Substitutions in a nanobody designed against a bacterial nucleotidyltransferase domain-containing protein

The target, a nucleotidyltransferase domain-containing protein from bacteria, had the sequence: MMEKPSDVINEFIWEVKSQLGSHIQQIVLFGSYARNDESEGSDIDILLLVDYSDAEIKEIQYSIYDVAFELEMATGKDISPVIINIEQFRYWKDTLPFYRNIKREGVVLHDTKGV

The starting nanobody, numbered sequentially along its chain, was: QVQLQESGGGLVQAGGSLTLSCAVSGLTISNYVMGWFRQAPGKEREFVAAIIRSGRSAYYTDSVKGRFTISRDNAKNTVFLQMNSLKPEDTAVYYCAATQGGPRRALTRSDGYIYWGQGTQVTVSS

A model of the two together, with the target as the first chain:
């Protein structure tokens, strides 16, 4: 059975937290689902803010893509993860258009500092 | 030195079956997404199937769904493509490929893959 988008998002969050633990600092929904203007076939865009360096992100990103792939095959919901170092995001969030859009429209789904 | 070596191709009648194998040396496939592509004469190489590193999930182009099965045996460092109910339009050179991973849409594109085999011919006669 097709799961609701919120159920799929929660399963993704649970699985990536299980794999990366406290290295996940924040998880942010962005794009059409965050704006509530999604259509059938829209990607579920999820930002993972991590404390890994860029080199470390290159090592772990493939396991995260596999989680998204498995959930898409099981549910039909396309999850598009983006993984960024949290200090890099904080540095550029008022400058780079992509980061500014996330700052403006993003919905925080998980925040280890905010409980 | 990375090598991907396909085998199992050949001539088969429509409705028949073939199993392709891809033996890999120089890398450990458990760390890679594995895929199959095919190229018919005069056409561009097209995506057939991909299987993620764990082997638990696979994606297929629409024209082969329900007929083809990709699988992996990480202990033998080998990837398979079981092809059933073959049609003349399945006639092509079949290529094995490997990548570290990516979004599904990248996994269906030839430029999403790093390592490639030399290909094995599959010919399906009517």
């Amino acid at each position: 059975m097709m799961e609701k988008p919120s159920d799929v998002i929660n399963e993704f969050i649970w699985e990536v937290k299980s794999q990366l633990g406290s290295h996940i600092q924040q998880i942010v929904l962005f794009g059409s689902y965050a704006r509530n203007d999604e259509s059938e076939g829209s990607d579920i865009d999820i930002l993972l803010l991590v404390d890994y360096s860029d080199a470390e992100i290159k090592e772990i990103q493939y396991s995260i893509y596999d989680v998204a792939f498995e959930l898409e095959m099981a549910t039909g919901k396309d999850i598009s993860p983006v993984i960024i170092n949290i200090e890099q995001f904080r540095y550029w969030k008022d400058t780079l258009p992509f980061y500014r859009n996330i700052k403006r429209e993003g919905v925080v789904l998980h925040d280890t500092k905010g409980v | 030195q990375v090598q991907l070596q396909e085998s199992g191709g050949g001539l088969v009648q429509a409705g028949g079956s073939l199993t392709l194998s891809c033996a890999v040396s120089g890398l450990t496939i458990s760390n890679y997404v594995m895929g199959w592509f095919r190229q018919a004469p005069g056409k561009e190489r097209e995506f057939v199937a991909a299987i993620i590193r764990s082997g638990r999930s696979a994606y297929y182009t629409d024209s082969v769904k329900g007929r083809f099965t990709i699988s992996r045996d990480n202990a033998k460092n080998t990837v398979f493509l079981q092809m059933n109910s073959l049609k003349p339009e399945d006639t092509a050179v079949y290529y094995c490929a490997a990548t570290q991973g990516g979004p599904r849409r990248a996994l269906t594109r030839s430029d999403g893959y790093i390592y490639w085999g030399q290909g094995t011919q599959v010919t399906v006669s009517s």

All structures and binding effects described here, however plausible, were computed rather than measured.

Round 1 introduced P103I in CDR3 of the nanobody, where proline rested against target Y65. The predicted effect on binding was strongly detrimental. The variant could not be placed reliably on the target, leaving no contacts to explain the loss, although removing a proline may have loosened the loop. The starting design remained the parent sequence.

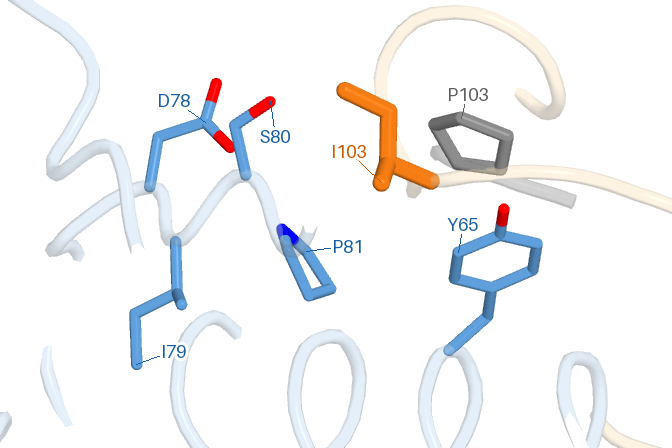
P103I near target Y65, D78, I79, S80 and P81, with the old side chain in gray, the new one in orange and target residues in blue. Each close-up shows one of several predicted models, with close polar atoms joined by dashes; the discussion ignores those that don't recur across predictions.

Round 2 combined P103I with Q100R, also in CDR3, where glutamine lay against target Y62. Relative to the parent sequence, the pair made the predicted interaction stronger. R100 kept the Y62 contact and added a salt bridge to target E59, while I103 met Y65. Since this variant differed from that of round 1 only by Q100R, the arginine accounted for the recovery, probably by anchoring the loop to an acidic side chain. Both substitutions were carried forward.

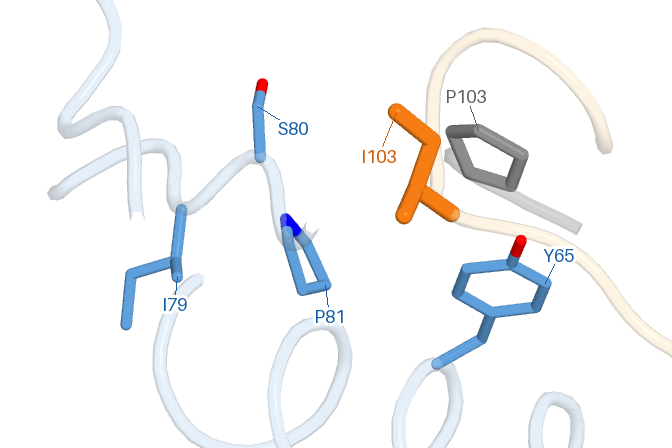
P103I beside target Y65, I79, S80 and P81.

Round 3 tested T108I at a CDR3 position with no persistent target contact. Following this substitution, predicted binding was enhanced. Isoleucine made no lasting contact either, so the gain may have been indirect, perhaps through better packing within the nanobody. T108I joined the parent sequence.

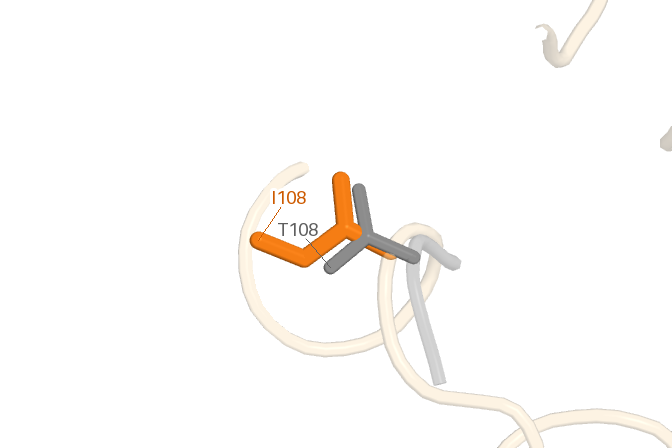
T108I, with no target residue near enough to be drawn.

Round 4 paired I52W in CDR2 with L107Y in CDR3. I52 had touched target F69 and E70, and L107 had also leaned on F69. The computed effect on binding was highly unfavorable, and the pair was dropped. No dependable binding mode emerged. Larger aromatic side chains may have crowded F69, though neither substitution could be blamed individually.

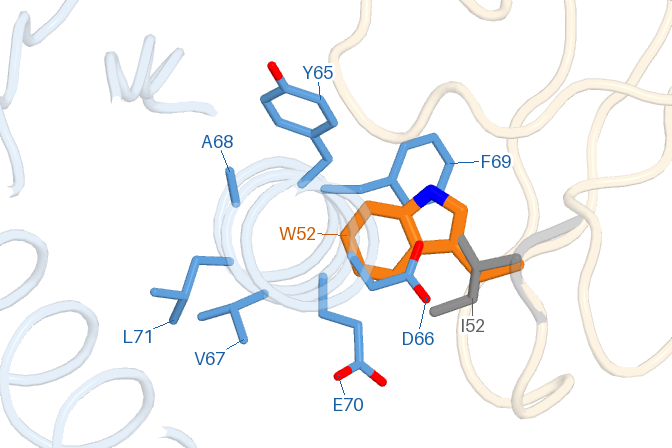
I52W laid onto the parent pose, with target Y65 through L71.

In round 5, R56Y replaced a CDR2 arginine that formed a salt bridge with target E70. Compared with the parent sequence, the modelled interaction was much weaker, and R56 was retained. The position of the variant on the target was uncertain. Neutral tyrosine cannot form a salt bridge, which suggested that positive charge opposite E70 mattered.

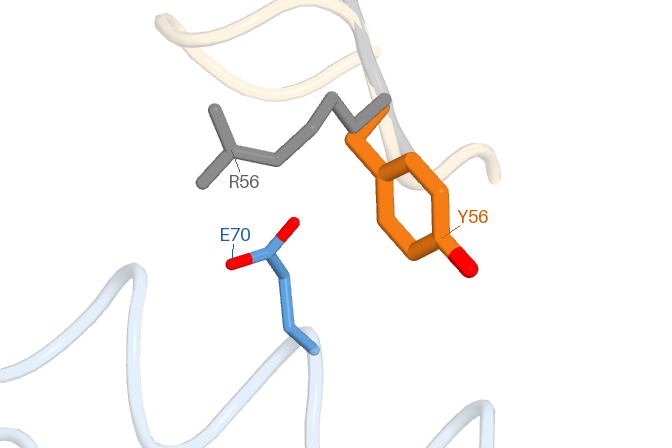
R56Y superimposed on the parent pose, next to target E70.

Round 6 made two CDR2 substitutions, R53Y and S57R. R53 had lain against target Y62 and paired with the charge of D66, while S57 sat against F69 and E70. After these changes, predicted binding fell sharply, and neither was kept. No reliable complex was obtained. Loss of the D66 salt bridge, the bulk of arginine at position 57, or both could have been responsible.

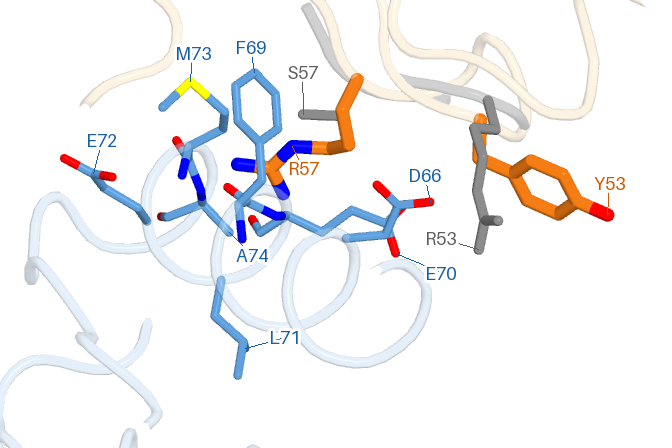
R53Y and S57R laid onto the parent pose, with target D66 and F69 through A74.

Round 7 combined R56D, at the arginine paired with target E70, and G102Y, at a CDR3 glycine that only grazed target Y65. The effect on binding was predicted to be severely detrimental, and the parent sequence stood. The variant found no well-defined orientation. Aspartate would be expected to repel E70, consistent with round 5, but tyrosine in place of glycine may also have distorted CDR3.

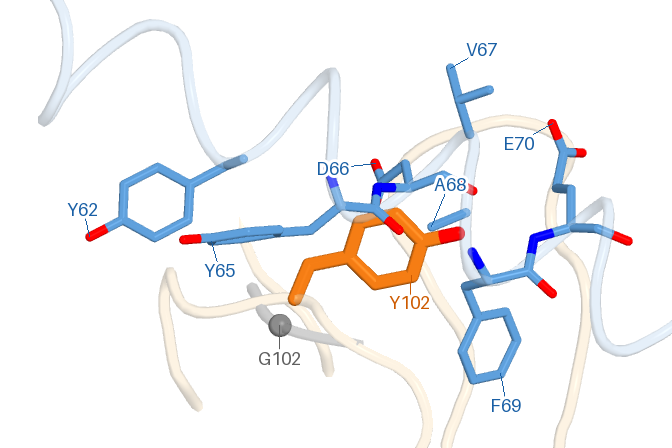
G102Y superimposed on the parent pose, with target Y62 and Y65 through E70.

Round 8 tested S57D at the CDR2 serine adjoining target F69 and E70. Relative to the parent sequence, this made the predicted interaction far weaker, so serine stayed. The model gave no trustworthy placement. A carboxylate would plausibly be unwelcome between a nonpolar ring and another acidic group, where serine was small and uncharged.

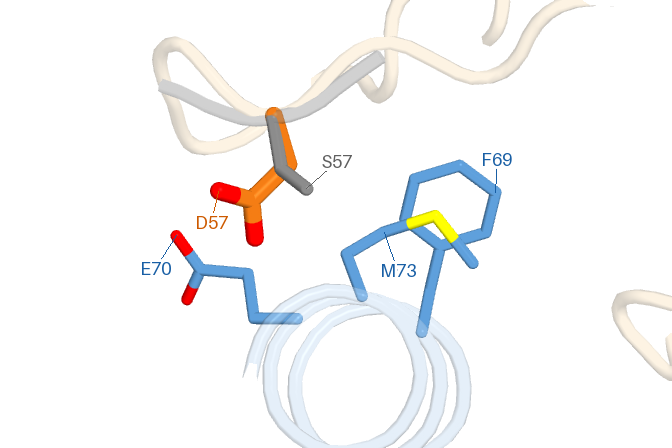
S57D laid onto the parent pose, near target F69, E70 and M73.

Round 9 introduced I103Y in CDR3, where isoleucine in the current parent sequence contacted target Y65, S80 and P81. Following the substitution, computed binding was greatly reduced, and it was not adopted. The arrangement of the complex was unresolved. The space between the helix bearing Y65 and the strand bearing P81 may have been poorly suited to a large, rigid ring with a polar tip.

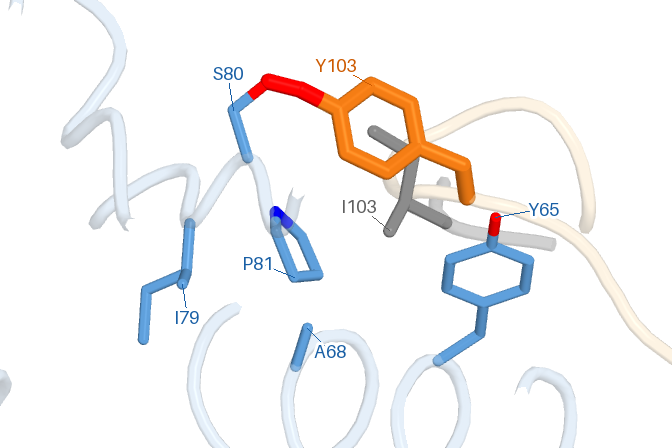
I103Y among target Y65, A68, I79, S80 and P81.

Round 10 paired Y59F in CDR2 with I103M in CDR3. Nanobody Y59 had rested on target F69 and M73, and I103 on Y65, S80 and P81. The predicted effect on binding was strongly adverse, and the pair was set aside. No credible pose resulted. The substitutions removed the tyrosine hydroxyl and exchanged a branched side chain for a flexible one, but this round could not separate their effects.

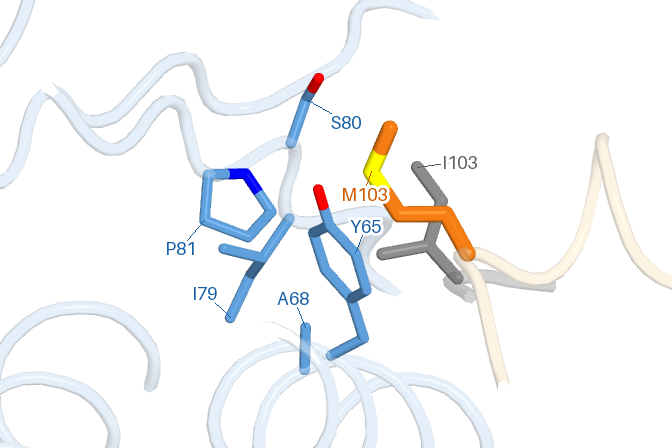
I103M near target Y65, A68, I79, S80 and P81.

Round 11 altered adjacent CDR3 arginines with R104H and R105N. R104 had lain along target F69, E72 and M73 and formed salt bridges with E72 and D78. R105 had formed a salt bridge with target D43 and a hydrogen bond with S80. Against the parent sequence, the modelled interaction was far weaker, and both arginines were kept. The variant lacked a reliable placement. Shorter, largely neutral side chains probably could not complement this acidic cluster, although the share of each substitution was unknown.

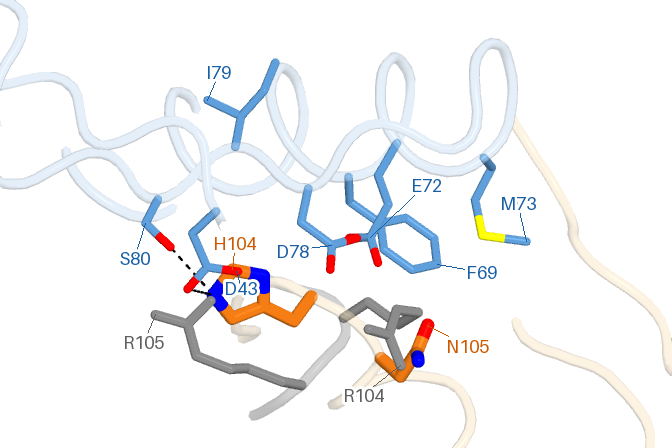
R104H and R105N with target D43, F69, E72, M73, D78, I79 and S80.

Round 12 combined S57Y and Y59L in CDR2, where S57 touched target F69 and E70 and Y59 touched F69 and M73. With these substitutions, predicted binding was markedly reduced, and the parent sequence was unchanged. Y57 kept the neighbors of serine and also reached M73, while L59 still met F69 and M73. The contacts therefore did not explain the loss. Crowding at position 57 or removal of the ring at position 59 may have worsened the fit.

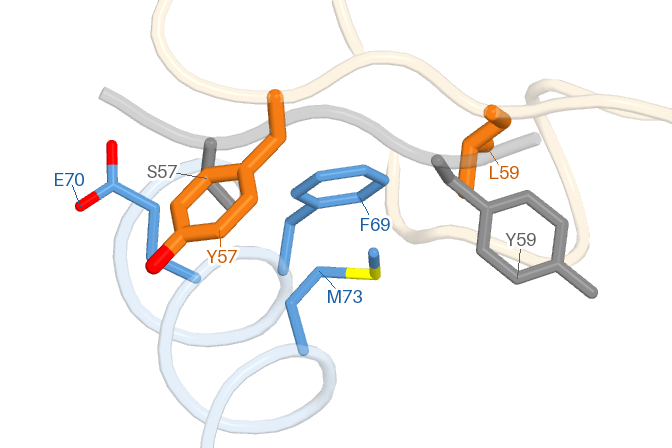
S57Y and Y59L beside target F69, E70 and M73.

Round 13 tested G102V at the CDR3 glycine that lightly brushed target Y65. The computed effect on binding was very unfavorable, and glycine was retained. No convincing complex was produced. Together with round 7, this suggested that the loop needed either the backbone freedom of glycine or the absence of a side chain here.

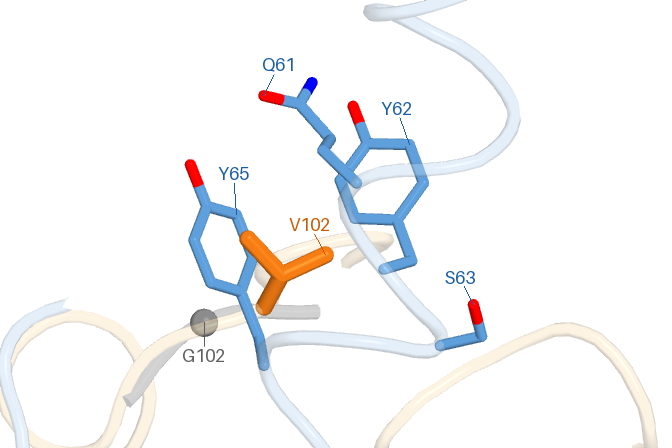
G102V superimposed on the parent pose, near target Q61, Y62, S63 and Y65.

Round 14 paired T99I with I103M, both in CDR3. T99 had no consistent target contact, whereas I103 touched target Y65, S80 and P81. Relative to the parent sequence, the pair made the predicted interaction stronger, and both were carried forward. I99 likewise made no lasting contact. M103 met Y65 and P81 and reached A68, no longer touching S80, and nanobody R56 gained packing against target E70. Flexible methionine may have fitted the nonpolar site while I99 supported the loop, but neither was tested alone. The contrast with round 10 implied that Y59F had been harmful, that T99I helped, or both.

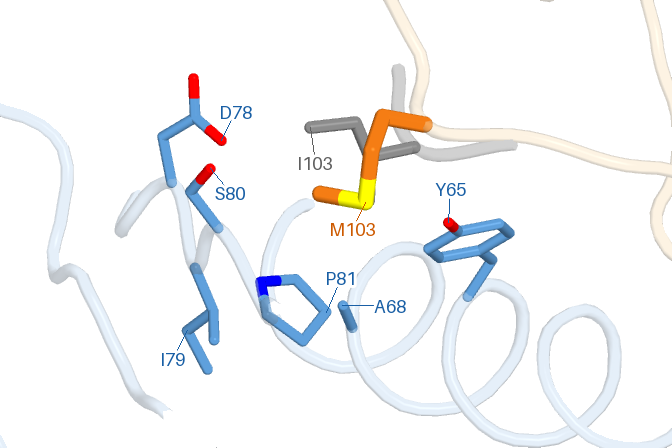
I103M among target Y65, A68, D78, I79, S80 and P81.

Round 15 combined G101E and M103S in CDR3. G101 had made only glancing contact with target Y62, while M103 nestled against Y65, A68 and P81. Following these substitutions, predicted binding was greatly diminished, and both were discarded. The variant had no well-supported pose. Serine would leave the nonpolar site largely empty, and glutamate would bring negative charge toward an acidic surface while restricting the loop. Either could have caused the loss.

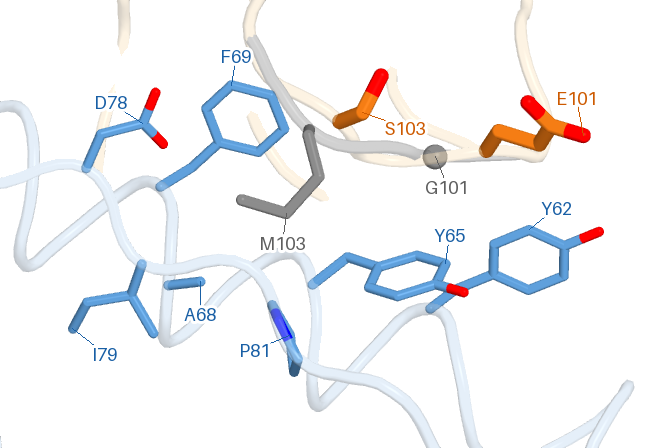
M103S and G101E with target Y62, Y65, A68, F69, D78, I79 and P81.

Round 16 introduced L107F at the CDR3 leucine resting on target F69. The predicted effect on binding was strongly detrimental, so leucine was kept. F107 still contacted F69, but nanobody M103 lost its contact with target A68. The larger ring may have displaced the loop, an interpretation that also fitted the tyrosine in round 4.

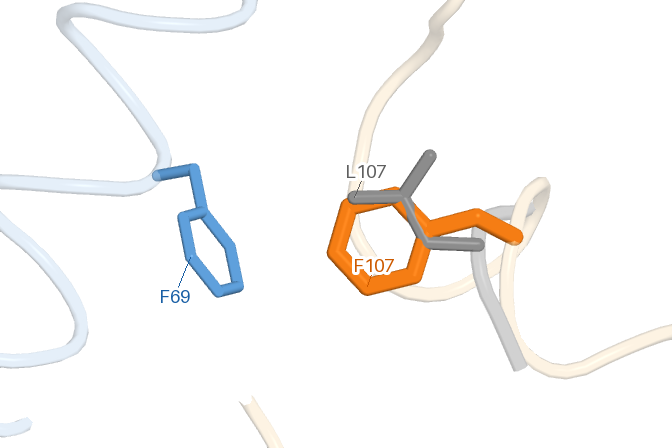
L107F next to target F69.

The best design overall came from round 14 and differed from the start by T99I, Q100R, P103M and T108I. It was predicted to bind far better than the starting nanobody, with moderate confidence in the modelled interface.

Its sequence was: QVQLQESGGGLVQAGGSLTLSCAVSGLTISNYVMGWFRQAPGKEREFVAAIIRSGRSAYYTDSVKGRFTISRDNAKNTVFLQMNSLKPEDTAVYYCAAIRGGMRRALIRSDGYIYWGQGTQVTVSS

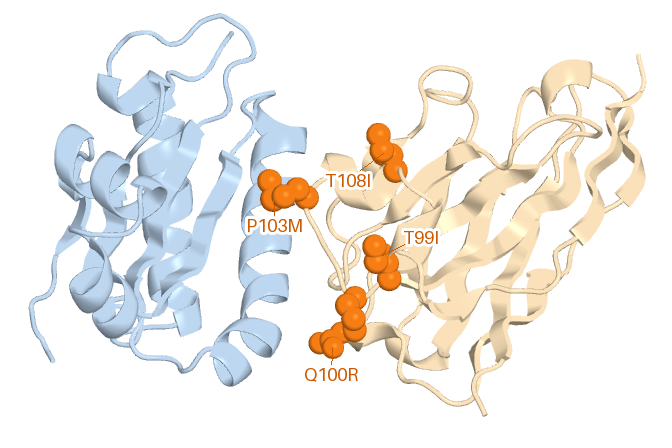
The whole final complex, with the target in pale blue, the nanobody in pale orange and side chains differing from the start as orange spheres.

Overall, the predictions favored a binder that matched acidic target residues with arginines while fitting closely around the exposed nonpolar side chains of the helical surface. In the final model, nanobody R100 paired with target E59, R53 with D66, R56 with E70, R104 with E72, and R105 with the loop residues D43 and D78. R53 and R100 also lay against target Y62. The evidence was most direct for R56 and R100, since the other arginines were replaced only in double substitutions.

Target F69 formed the nonpolar center, surrounded by nanobody I52, S57, Y59, R104 and L107, with Y59 also covering target M73. Here the predictions favored keeping aliphatic residues at positions 52 and 107, a small neutral residue at 57 and tyrosine at 59. The site formed by target Y65, A68 and P81 accepted isoleucine or methionine at nanobody position 103, depending on the accompanying substitutions. Away from direct contact, isoleucine was favored at position 108 and, together with M103, at position 99. The predictions argued against removing the interface arginines, adding acidic residues facing the target, introducing aromatic bulk around F69 or at position 103, and replacing the CDR3 glycines, particularly G102.